Student: What surface does this 78-residue minibinder cover on its target, a bacterial anti-sigma factor antagonist?

Target: MEITVKTVEHVTVFEIVGDIDGKTAPQVLENVKAEAPSGGKVLLDMSQVPYMSSAGLRVLLSIYRYVSGGHGSLVLTGLNEEIKDTMDMTGFLSQFTTCDTVAEGIQALSD

Starting binder: SAEALVRRIIEENKEAILKKFMEQPKKTLKSALKIYRKLMDDIYEKYGLVLSAEFLMEVVLDLLEFLFKKKEKIEKAQ

Tutor: Its second and third helices cover a largely helical patch, where the target's Leu57, Leu61, Met89 and Phe92 lie alongside charged Arg58, Arg65 and Asp85. All structures and binding outcomes here are computed, not measured.

Student: What would you expect from changing the binder with L33I?

Tutor: Roughly unchanged binding. Leu33, on the second helix, lies against the target's Gly91. The variant has no reliable pose, so its contacts are uncertain, and we keep leucine.

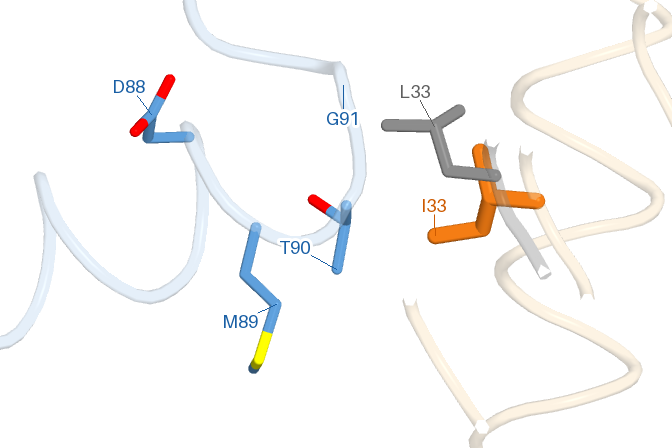
L33I near the target's Met89, Thr90 and Gly91, with the old side chain gray, the new one orange and target residues blue. Dashes in these pictures mark polar contacts in a single prediction; only those that persist from model to model count as bonds in the text.

Student: Is A53P tighter, looser or the same?

Tutor: The same, as predicted. Alanine and proline both just graze the target's Gln95 from the third helix, so little seems at stake. Ala53 stays.

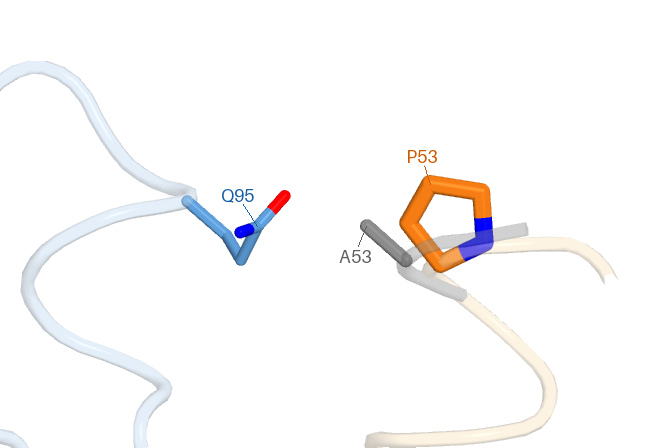
A53P beside the target's Gln95.

Student: Would the binder hold more firmly with M57W?

Tutor: No, less firmly in the prediction. Met57, on the third helix, nestles against the target's Leu61, Phe92 and Gln95. Tryptophan yields no dependable pose, perhaps because its rigid rings cannot fit where flexible methionine does.

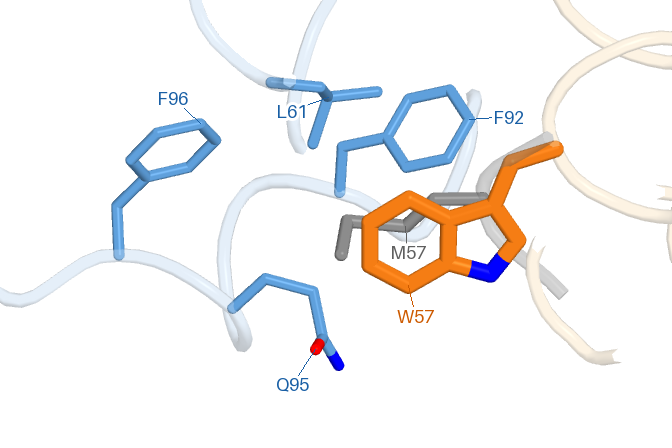
M57W with the target's Leu61, Phe92, Gln95 and Phe96.

Student: How would L61V alter engagement?

Tutor: It strengthens predicted engagement and gives a new working design. Valine keeps leucine's contacts with the target's Leu57, Arg58 and Phe92. Elsewhere on the third helix, Ala53, Met57 and Glu58 gain packing against the target's Gln95, Tyr64 and Leu61, respectively. The smaller side chain may let the helix settle closer.

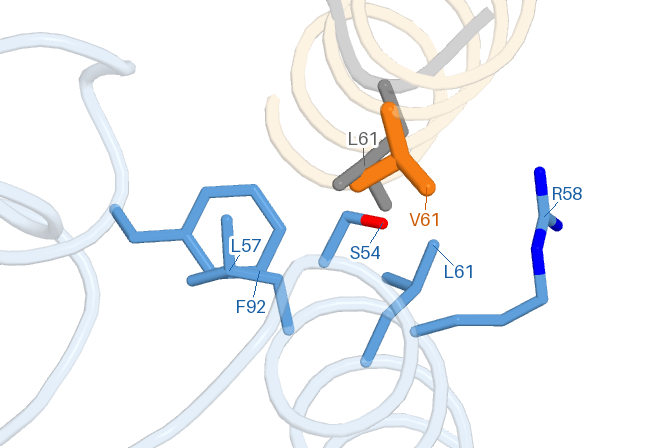
L61V with the target's Leu57, Arg58 and Phe92.

Student: What should I expect from E54L?

Tutor: Much stronger binding, probably, so it joins the working design. Glu54, on the third helix, touches the target's Tyr64 and forms a salt bridge with Arg65. Leucine only packs against Arg65, whose long stem may suit a nonpolar neighbor.

Contacts also shift farther away. The binder's Leu29 gains Thr86, Lys30 pairs with Asp85, and Leu33 trades Gly91 for Met89, while Lys26 loses Met89 and Met57 loses Tyr64. That rearrangement could be part of the benefit.

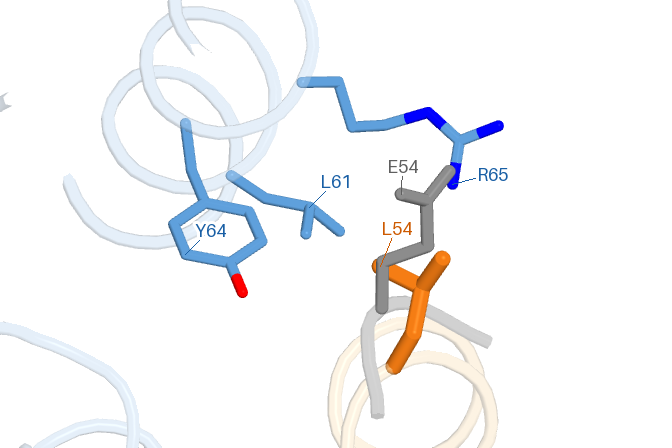
E54L with the target's Leu61, Tyr64 and Arg65.

Student: Your verdict on E65I?

Tutor: Far looser, by prediction. The binder's Glu65, farther along the third helix, forms a salt bridge with the target's Arg58. Isoleucine cannot supply that charge, a likely reason, though its pose is unresolved.

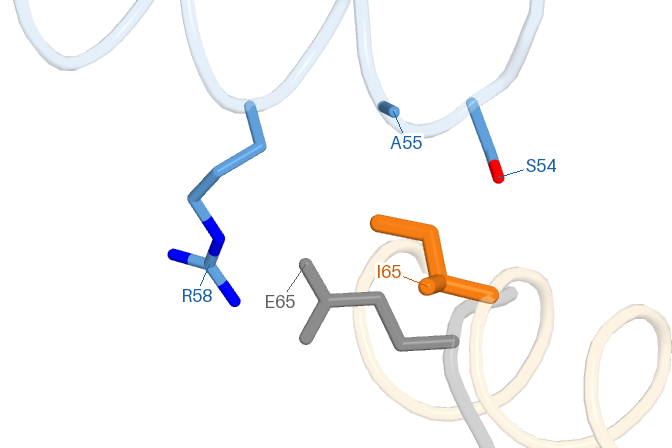
E65I laid onto the earlier design's pose, near the target's Ser54, Ala55 and Arg58.

Student: Would K30R give a firmer hold?

Tutor: No, the modelled hold is about as firm. Lys30, on the second helix, pairs with the target's Glu82 and Asp85. Arginine bridges only to Asp85, which may be enough. Lysine stays.

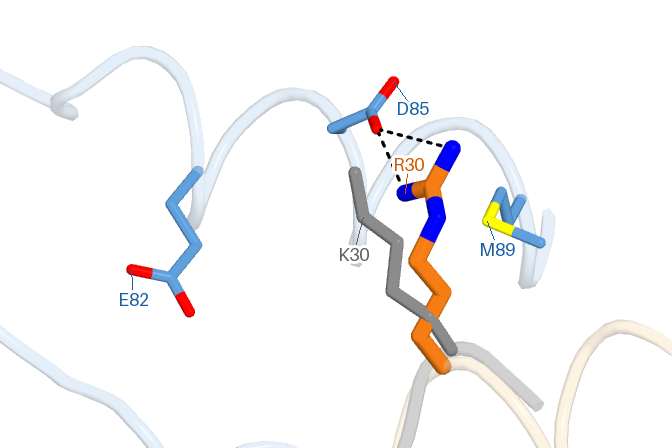
K30R with the target's Glu82, Asp85 and Met89.

Student: What does M57H do to engagement?

Tutor: It greatly weakens predicted engagement. No trustworthy pose emerges, but a polar ring seems a poor substitute for methionine against the target's oily Leu61 and Phe92.

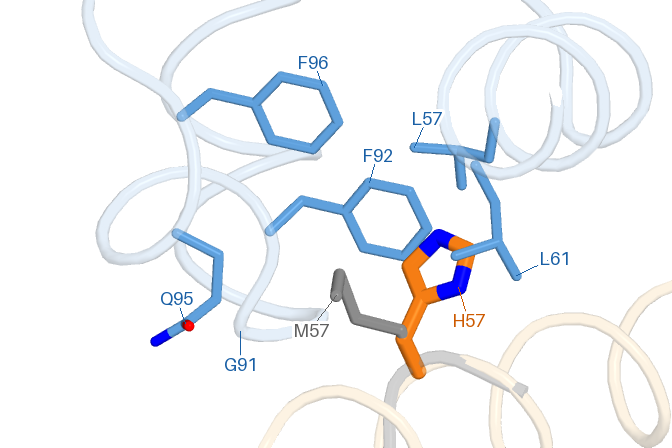
M57H laid onto the earlier design's pose, near the target's Leu61, Phe92 and Gln95.

Student: What would you expect from L33I on the current working design?

Tutor: Stronger binding, probably, and we carry it forward. Leu33 now rests on the target's Met89 and Thr90, as does isoleucine. The gains are nearby: the binder's Lys30 and Lys34 reach Met89, and Leu29 reaches Ser53.

This change made little difference earlier, when position 33 lay against Gly91. Its branched shape may help only in the surroundings that L61V+E54L create.

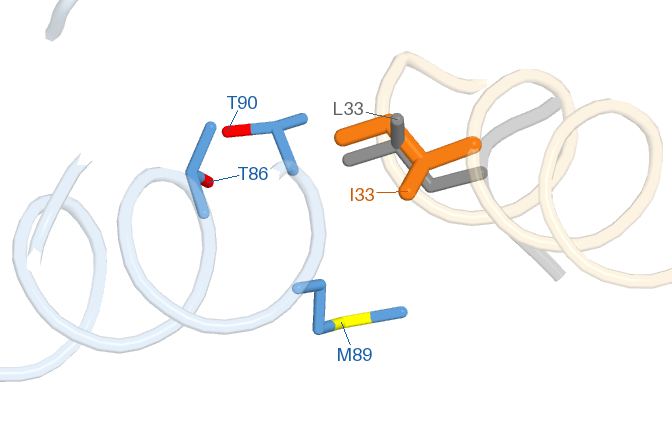
L33I with the target's Thr86, Met89 and Thr90.

Student: Tighter, looser or the same with R37F?

Tutor: Much looser, the prediction says. Arg37, on the second helix, leans on the target's Met89 and hydrogen-bonds to its backbone. Phenylalanine's side chain cannot make that bond, and the variant finds no convincing pose.

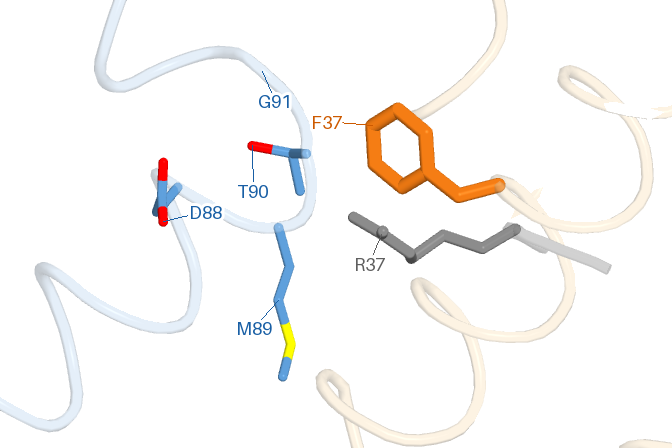
R37F near the target's Asp88, Met89 and Thr90.

Student: Would R37W hold more firmly?

Tutor: No, far less firmly as modelled, again without a reliable pose. Tryptophan can donate a hydrogen bond, but may lack arginine's flexible reach to the backbone of the target's Met89.

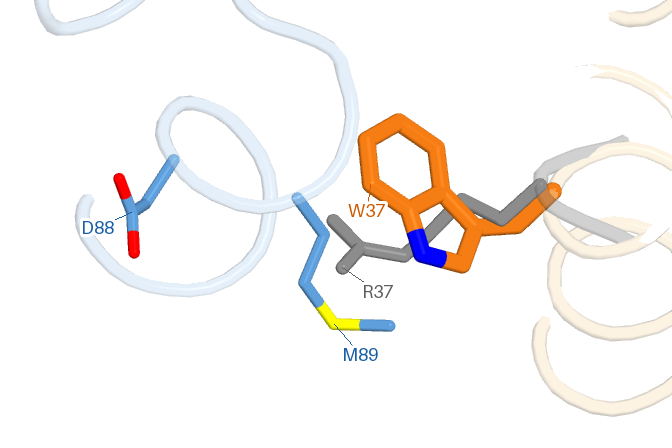
R37W laid onto the earlier design's pose, beside the target's Asp88 and Met89.

Student: How would E65R affect engagement?

Tutor: It sharply weakens predicted engagement. The pose is uncertain, but a positive charge replaces the partner of the target's Arg58 and could repel it. Together with E65I, this suggests that the salt bridge matters.

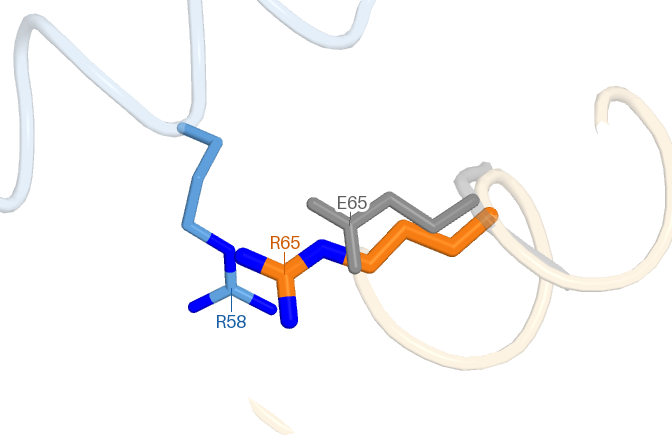
E65R laid onto the earlier design's pose, beside the target's Arg58.

Student: What do you expect of M57S?

Tutor: Much weaker binding, likely. Serine still touches the target's Leu61 and Phe92 but loses Gln95. The binder's Arg37 and Leu54 also lose packing on Met89 and Arg65, respectively. Leu54 gains a backbone hydrogen bond to Gln95 and Val60 gains Phe92, apparently without compensating. Small, polar serine probably underfills methionine's space.

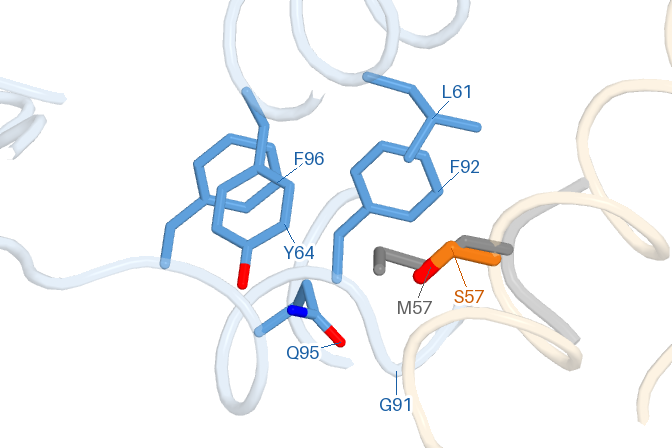
M57S with the target's Leu61, Phe92 and Gln95.

Student: And the verdict on L29I?

Tutor: Far looser, as computed. Leu29, on the second helix, fits against the target's Ser53, Ser54 and Thr86, whereas isoleucine meets Met89. The binder's Lys30 loses its bridge to Asp85, and Ile33 and Lys34 come off Met89. Branching closer to the backbone may displace this helix.

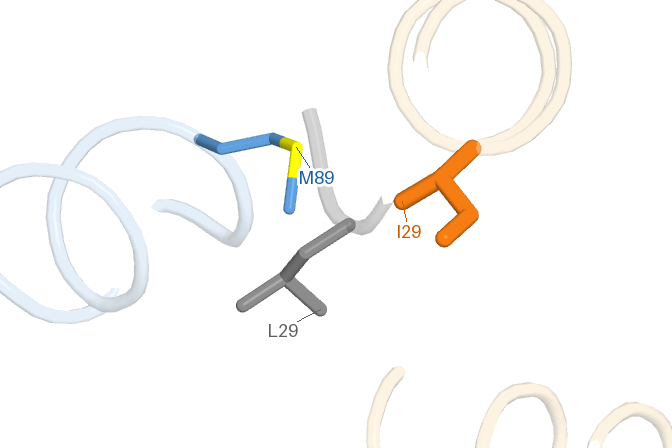
L29I beside the target's Met89, with the old binder laid onto the new pose.

Student: Would L54M grip more firmly?

Tutor: No, about as firmly in the prediction. Methionine keeps leucine's contact with the target's Arg65 and adds Leu61 and Tyr64. The contacts don't explain why that brings no gain. Leucine stays.

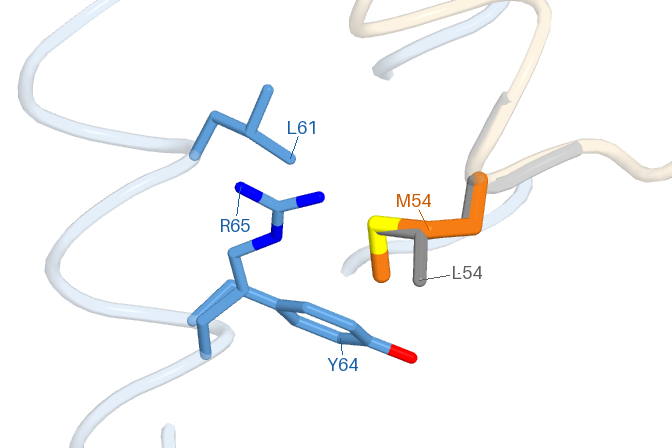
L54M with the target's Leu61, Tyr64 and Arg65.

Student: How would V61E change engagement?

Tutor: It greatly weakens predicted engagement, leaving no credible pose. The binder's Val61 sits against the target's Leu57, Arg58 and Phe92. Burying a charge beside the two hydrophobic residues probably costs more than Arg58 could repay.

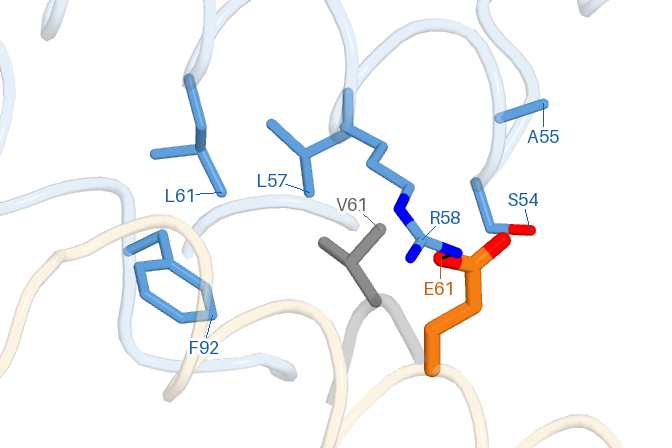
V61E with the target's Leu57, Arg58 and Phe92.

Student: Which design comes out best overall?

Tutor: The one carrying L61V+E54L+L33I, with a confidently modelled interface and far better predicted binding than the start.

Final binder: SAEALVRRIIEENKEAILKKFMEQPKKTLKSAIKIYRKLMDDIYEKYGLVLSALFLMEVVVDLLEFLFKKKEKIEKAQ

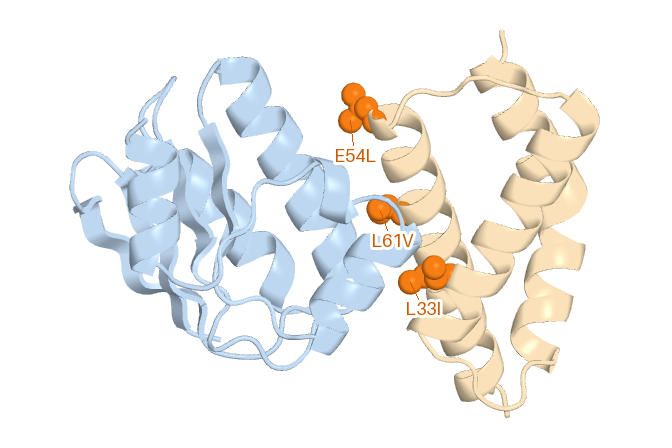
The final complex, with the target pale blue, the binder pale orange and side chains that differ from the start as orange spheres.

Student: So what does this target want from a binder?

Tutor: The predictions favor a hydrophobic center bordered by matched polar contacts. On the binder's third helix, that means flexible Met57 against the target's Leu61 and Phe92, compact Val61 against Leu57 and Phe92, leucine or methionine at 54 against Arg65, and negative Glu65 opposite Arg58.

On the second helix, they favor Leu29 against the target's Ser53, Ser54 and Thr86, lysine or arginine at 30 near Asp85, and Arg37 reaching Met89's backbone. Ile33 is preferred against Met89 and Thr90 once Val61 and Leu54 are present.

They disfavor isoleucine at binder position 29, aromatic rings at 37, bulky rings or polar side chains at 57, an acid at 61, and losing the negative charge at 65.